Q: How can a small helical binder grip a surface where greasy side chains sit among charges of both signs? The target is a peptidase C39-like domain-containing protein from Lactobacillus.

Target: MKKNTIYKAALALLLLAGTNSTPVLADETTSQKPAVIMMLNFAGVHISKTKAAAVMPRSSNPNRGFIGSPYKAYPLGYLVAPNGVKPVVKRYLGKAVNMTGYPISALKQKLLKSHLVVVWVGAFDTFSNHALTLTGYKGSTLFYNDPWTGKKASISEASFRVHWALDAYRALSY

Starting binder: SLIDKDVKPLSEEDYEEAEAKAKKIRDDFYGGLGANGFTEESYQEYKAKLDALLKEYEEKAKQ

Predicted starting complex, target first:
Amino acid sequence: MKKNTIYKAALALLLLAGTNSTPVLADETTSQKPAVIMMLNFAGVHISKTKAAAVMPRSSNPNRGFIGSPYKAYPLGYLVAPNGVKPVVKRYLGKAVNMTGYPISALKQKLLKSHLVVVWVGAFDTFSNHALTLTGYKGSTLFYNDPWTGKKASISEASFRVHWALDAYRALSY
Amino acid sequence: SLIDKDVKPLSEEDYEEAEAKAKKIRDDFYGGLGANGFTEESYQEYKAKLDALLKEYEEKAKQ
């Protein structure tokens, strides 16, 4: 149930300490790039966790793919910039837009169209860097899923914007 | 985290400053990975710097 949560806690440990790393990339928990996959799922595109891991590009440049090795999870899962995973979104949804630095009103416009928005946040919960999937809003309250922990929650725009600024206002949608 | 009550919007300048400080902290850490590889100590230092930065702007947002 919370295997993704355990792996992401272990992936946070993998990102924090190599000796606690989960080295097997083919493990269901290691193969999930969950924020993007959650966005695909909401758009009606369902791919297996194994396929999801296989289609994520890898590169020494985070603007071209996930940095890492199939034998090391850290810092693989969160050392990617929006452009590094944008081709996957475009492949499966037909379009993708890097929304880095957009006003929150533009993120809300995507949500009104039932397009989820993946956001990068800093110093969030127990993570130095983390990705969340925004799912909706009401007034100045944003709703999100944490695809790593399974948590579904809300955050005020003011709070969100601090965490978002701490990770360069990075965002991706379609 | 800053999901609590009483957080108010910061100025645009404050948000730009926060982003810039976070970028430097992030660049220093990831630049060190290239030269020295990953260490638990460097990651914990990086995390502590980001947490301190969050507290700095959290306090500003409560004023």
């Amino acid at each position: 149930m919370k295997k993704n949560t355990i792996y992401k806690a272990a992936l946070a440990l993998l990102l924090l300490a190599g000796t606690n790393s989960t080295p097997v990339l083919a493990d269901e928990t290691t193969s999930q790039k969950p924020a993007v996959i959650m966005m695909l799922n909401f758009a009606g595109v369902h791919i297996s966790k194994t396929k999801a891991a296989a289609v994520m590009p890898r590169s020494s440049n985070p603007n071209r793919g996930f940095i890492g090795s199939p034998y090391k999870a850290y810092p693989l899962g969160y050392l990617v910039a929006p452009n590094g995973v944008k081709p996957v979104v475009k492949r499966y949804l037909g379009k993708a837009v890097n929304m880095t630095g957009y006003p929150i009103s533009a993120l809300k416009q995507k949500l009104l169209k039932s397009h989820l928005v993946v956001v990068w946040v800093g110093a969030f919960d127990t993570f130095s860097n983390h990705a969340l999937t925004l799912t909706g809003y009401k007034g100045s309250t944003l709703f999100y899923n944490d695809p790593w922990t399974g948590k579904k929650a809300s955050i005020s725009e003011a709070s969100f914007r601090v965490h978002w600024a701490l990770d360069a206002y990075r965002a991706l949608s379609y | 985290s800053l999901i609590d009550k009483d957080v108010k919007p910061l100025s645009e300048e404050d948000y730009e400053e926060a982003e810039a400080k976070a970028k430097k902290i992030r660049d220093d850490f990831y630049g060190g990975l290239g030269a020295n590889g990953f260490t638990e100590e460097s990651y914990q230092e990086y995390k502590a710097k980001l947490d301190a930065l969050l507290k700095e702007y959290e306090e500003k947002a409560k004023q």

A: It has to cover nonpolar surface while leaving charged groups a partner or access to water. Every structure and binding outcome here is predicted, and none is measured.

Q: The first trial puts L2Y+L33F+D51S into the binder's opening loop, helix 1 and helix 2, respectively. What happens?

A: Computed binding goes down. Y2 gains packing on target F124, D125, I155 and H163, plus hydrogen bonds to S154 and H163. F33 reaches target L76, while S51 loses a faint touch on target A123. These mostly added contacts don't explain the drop. The start remains the baseline.

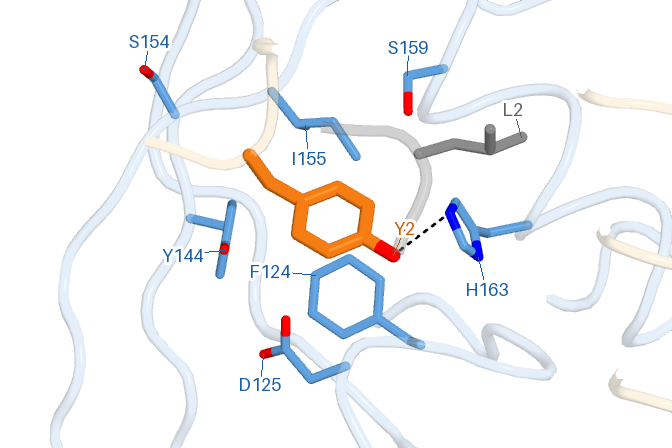
L2Y near target F124, D125, I155 and H163, with the old side chain gray, the new orange and target residues blue. Each close-up shows one of several predicted models, with close polar atoms joined by dashes; the text follows the consensus of the predictions, so the two can differ.

Q: What about E12R, in helix 1?

A: It is a far poorer predicted binder. E12 forms a salt bridge with target R161, so arginine probably turns attraction into repulsion. The variant cannot be placed reliably.

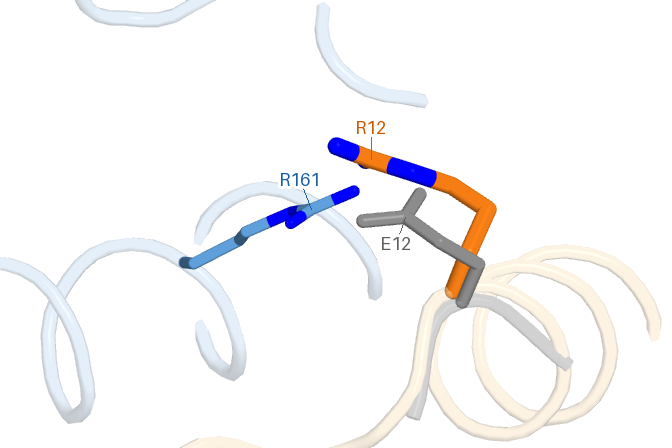
E12R overlaid on the earlier pose, beside target R161.

Q: And D51L, in helix 2?

A: Computed binding holds about level. Leucine rests against target A123, which aspartate only grazes, but the swap is not kept.

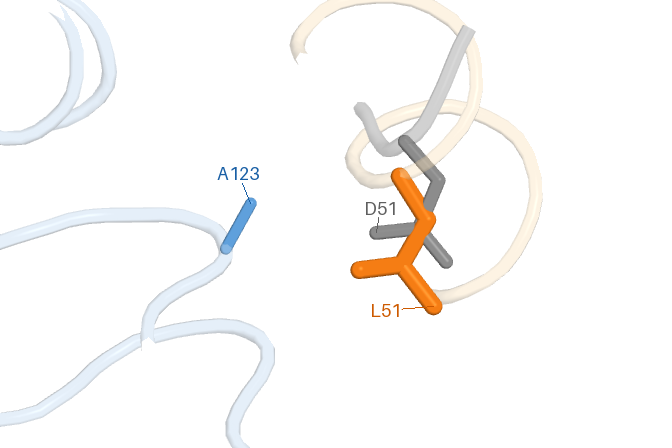
D51L beside target A123.

Q: How does K8R+R26K+Y57D fare, spanning the opening loop and both helices?

A: Computed binding falls sharply, and the pose becomes uncertain. R26 has a salt bridge to target D167 and a hydrogen bond to the target's L166 backbone, which lysine may not reproduce. K8 and Y57 only brush target A158 and V162, but any of the swaps could be responsible.

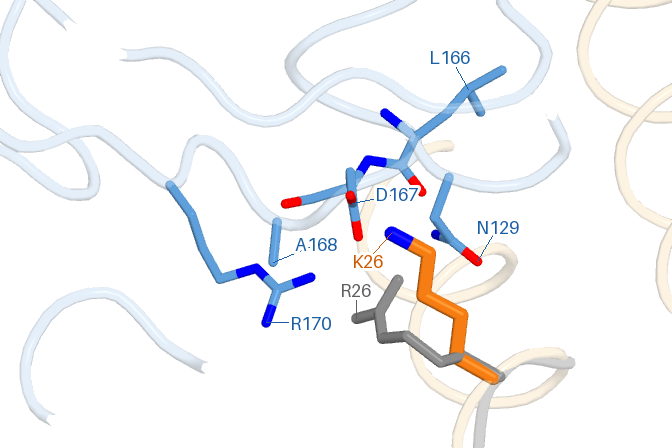
R26K overlaid on the earlier pose, near target L166, D167 and R170.

Q: What does L10D do in the opening loop?

A: The variant is expected to be a much weaker binder, with no dependable placement. L10 only skims target V162, but a charge may be costly beside that nonpolar group.

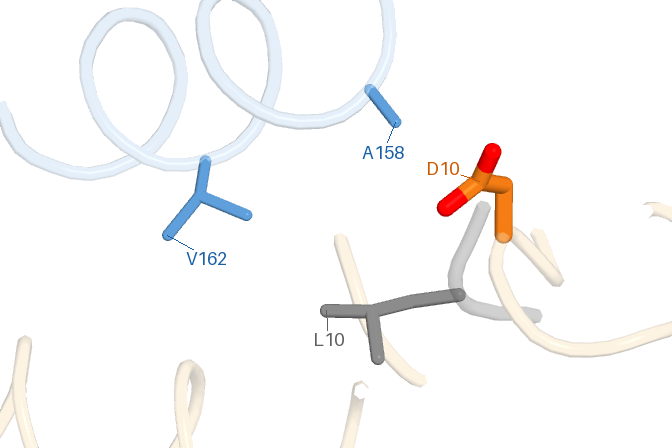
L10D overlaid on the earlier pose, near target A158 and V162.

Q: And S1T+E40V, at the N-terminus and in helix 2?

A: Computed binding drops steeply. S1 lightly touches target D125 and H163, and E40 has no regular partner, so contacts don't explain why the pose becomes doubtful.

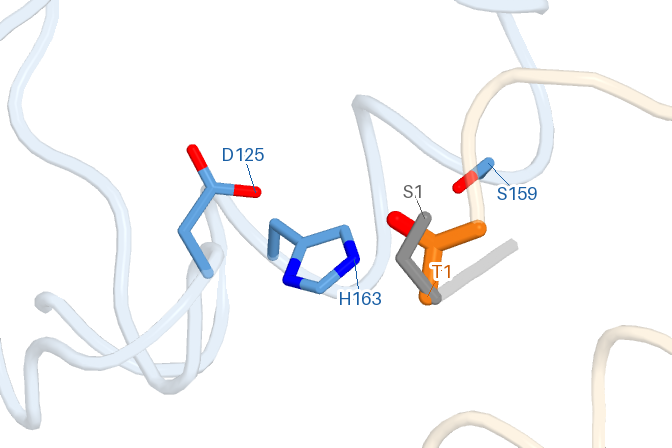
S1T near target D125, S159 and H163.

Q: What comes of E19M, in helix 1?

A: A much poorer predicted binder results, without a trustworthy pose. E19 lies against target A168 and Y169, where a long nonpolar chain may fit badly.

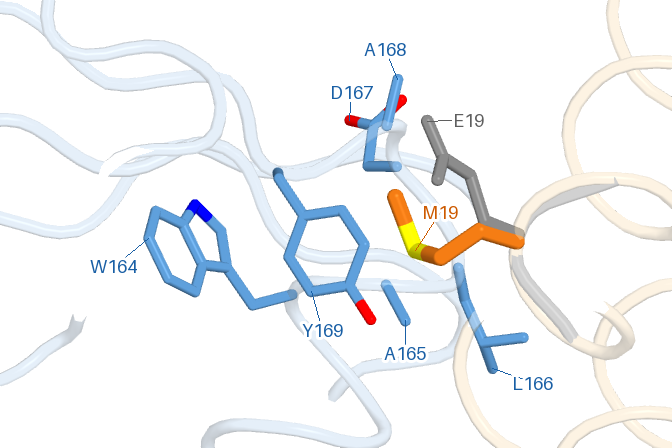
E19M overlaid on the earlier pose, near target A165, A168 and Y169.

Q: How about E40Y alone?

A: Computed binding goes far down. The variant has no convincing placement, though E40 has no lasting contact to lose. The cause is unclear.

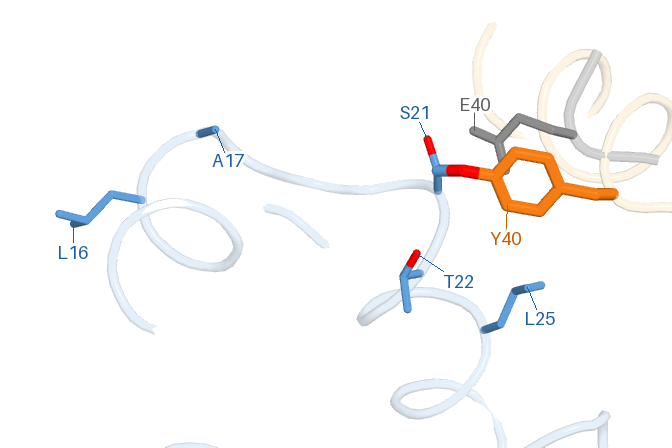
E40Y near target L16, A17, S21, T22 and L25.

Q: What about Y30Q, in helix 1?

A: It is expected to bind much more weakly. Tyrosine leans on target L79, whereas glutamine just grazes target Y78 as the binder shifts. Losing the aromatic surface probably matters.

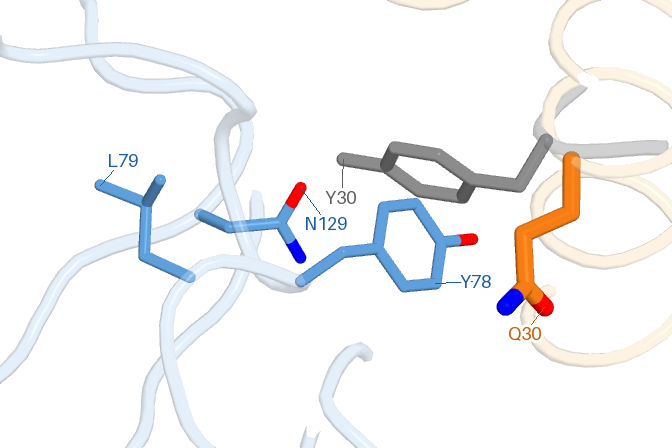
Y30Q near target Y78, L79 and N129.

Q: And E40R?

A: Predicted binding is about unchanged. Neither side chain engages the target consistently, and the baseline is still the starting design.

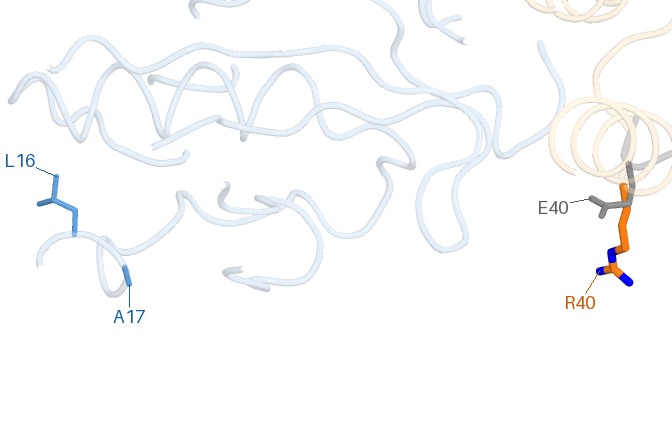
E40R near target L16 and A17.

Q: The next trial is A18L, in helix 1. How does it go?

A: Computed binding goes up. Alanine hardly reaches target L166, while leucine nestles against V162, A165 and L166, probably burying more of that hydrophobic helix face. Binder R26 takes over from E19 against target A168 and loses its salt bridge to target D167. A18L joins the baseline.

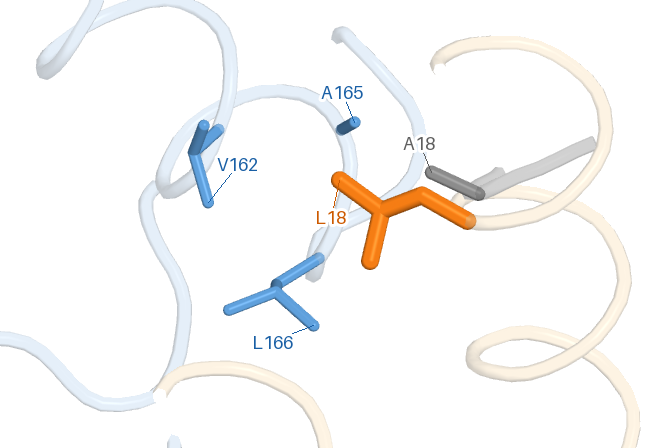
A18L beside target V162, A165 and L166.

Q: What about E40S+K47R+L54M, all in helix 2?

A: That is a far poorer predicted binder. Position 40 stays unengaged. At 47, a hydrogen bond to the target's T126 backbone gives way to a salt bridge with target D27 and a hydrogen bond to S128. M54 keeps leucine's target partners, A123, H163 and L166. The binder shifts, with Y30 losing target N129 and F38 losing target P75, but no single swap can be blamed.

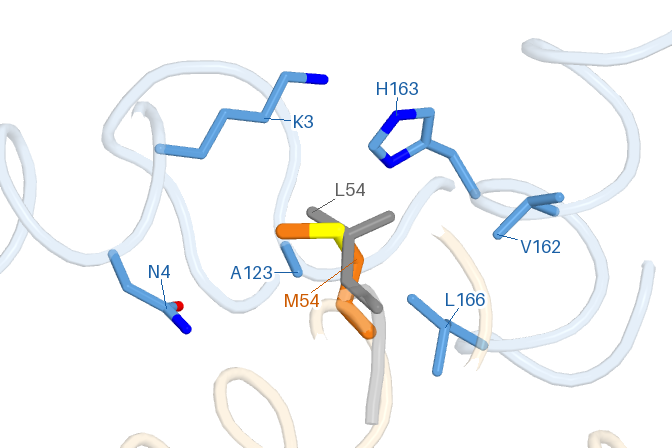
L54M near target A123, H163 and L166.

Q: And A22F, in helix 1?

A: Computed binding plunges, leaving no reliable pose. Alanine already sits against target L166, so a ring probably lacks room.

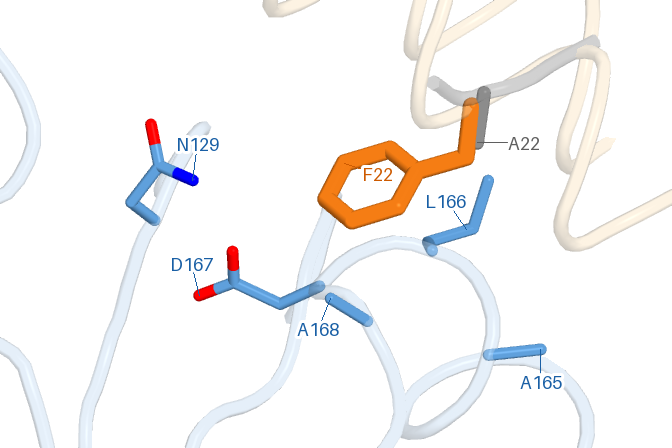
A22F overlaid on the earlier pose, near target A165, L166 and D167.

Q: How does E19G+Y30F+D51L do, across both helices?

A: It is a better predicted binder and becomes the baseline. G19 only brushes target A165 and Y169. F30 gives up tyrosine's hydrogen bond to target N129 and grazes L76. In a shifted pose, L51 meets the target's nonpolar P23, V24 and L25. Binder Y15 gains hydrogen bonds to target A158 and Y169, and R26 trades its bond to target L166 for the D167 salt bridge. D51L alone was neutral earlier, so credit stays with the combination.

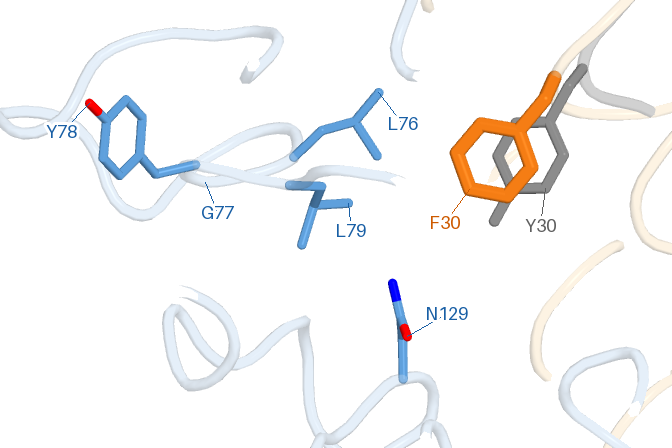
Y30F near target L76, L79 and N129.

Q: What if L18A restores the alanine?

A: Computed binding goes down a long way. Packing on target V162, A165 and L166 dwindles to a light touch on A165, despite gains elsewhere. This supports the inference that leucine's reach matters.

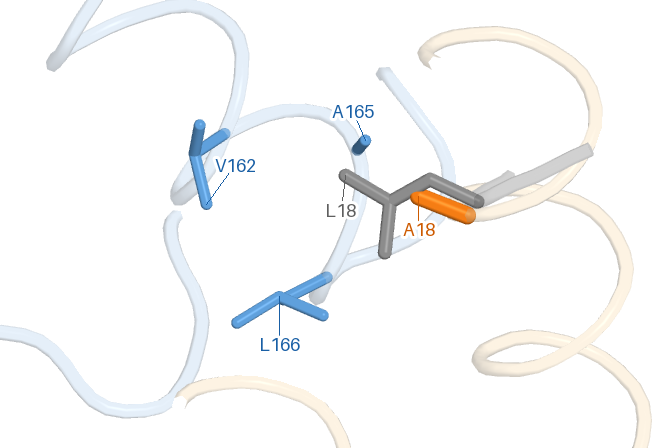
L18A beside target V162, A165 and L166.

Q: And E40R+L54K, in helix 2?

A: A much weaker binder is expected. In this baseline E40 hydrogen-bonds to target Y74, which R40 scarcely reaches. K54 loses target A123 and brings a charge beside H163 and L166, plausibly a poor substitute for leucine. Either swap could contribute, since E40R was neutral only where position 40 had no partner.

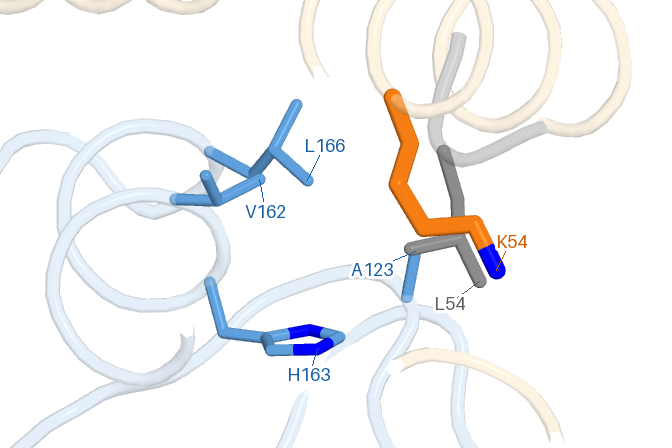
L54K near target A123, H163 and L166.

Q: What follows from V7L+R26H, in the opening loop and helix 1?

A: Computed binding rises, and both swaps enter the baseline. Position 7 moves from target A158 and S159 to S159 and V162, adding a backbone hydrogen bond to S159. Nearby, binder I3, D4 and K5 gain target F124, S159 and Y144, respectively. H26 replaces the salt bridge with hydrogen bonds to target D167 and the L166 backbone, and may relieve repulsion from target R170. Neither swap is tested alone.

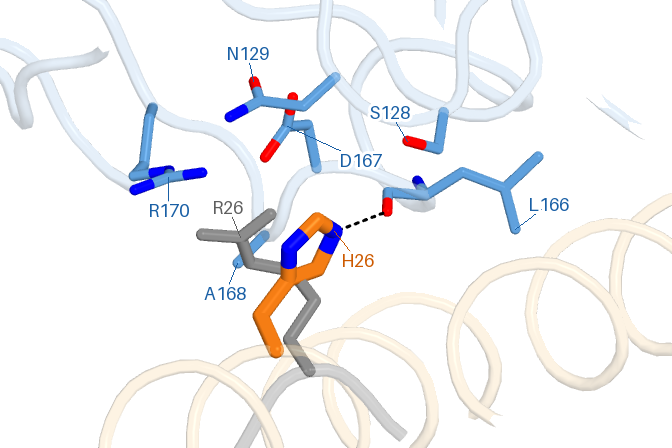
R26H near target L166, D167 and R170.

Q: How about L18E+G19L, in helix 1?

A: The pair makes a far poorer predicted binder. L19 reaches target R161, V162, A165 and Y169 more fully than glycine, but E18 loses the hydrophobic patch, and binder I3 and D4 lose contacts too. Given L18A, removing leucine from 18 is a likely cause.

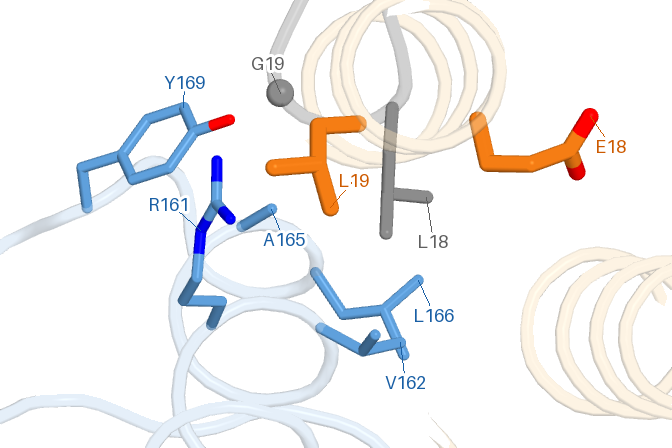
L18E+G19L near target R161, V162, A165, L166 and Y169.

Q: And Y43H, in helix 2?

A: Computed binding barely moves. Tyrosine hydrogen-bonds to the target backbone at E28 and P75 and lies against L76. Histidine instead rests on target D27 and E28 and hydrogen-bonds to E28, while binder Y46 loses target S128. It looks like an even trade, and Y43 stays.

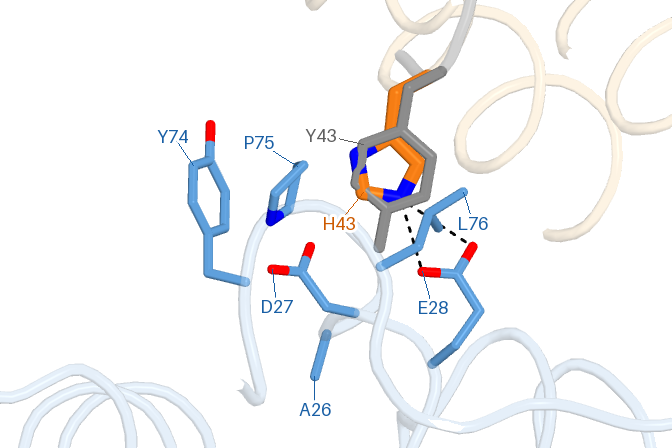
Y43H near target D27, E28, P75 and L76.

Q: Which design is best overall?

A: The one carrying V7L+A18L+E19G+R26H+Y30F+D51L. It is a far better predicted binder than the start, with a confidently modelled interface.

Final binder: SLIDKDLKPLSEEDYEELGAKAKKIHDDFFGGLGANGFTEESYQEYKAKLLALLKEYEEKAKQ

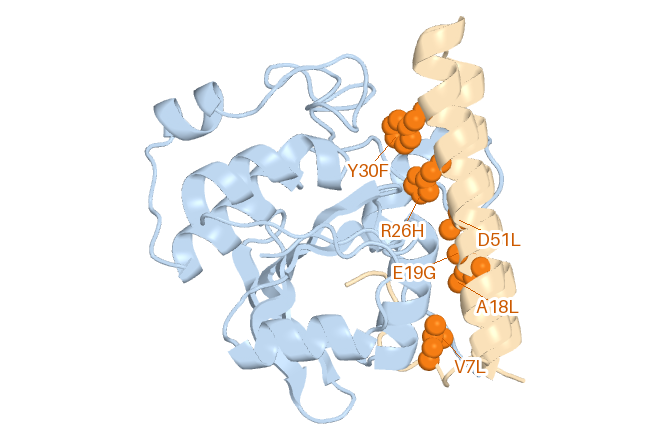
The final complex, with the target pale blue, the binder pale orange and side chains that differ from the start as orange spheres.

Q: So what does this target want from a binder?

A: The predictions favor closely fitted nonpolar cover for target V162, A165 and L166. Binder L18 has the clearest support, alongside a small A22 and leucines at 53 and 54. At the edges, they favor binder E12 opposite target R161 and a hydrogen-bonding side chain at 26 opposite target D167.

The binder's opening loop follows target S154 to S159, largely through hydrogen bonds. Binder aromatics at 29, 30, 38 and 43 cover the target loop around Y74 to L79, with histidine tolerated at 43. Binder L7, G19, H26, F30 and L51 are favored only as parts of combinations.

In the binder, the predictions argue against arginine at 12, aspartate at 10, shrinking 18, methionine at 19, bulk at 22, glutamine at 30 and tyrosine at 40. With less certainty, they also disfavor a charge at 18 or 54.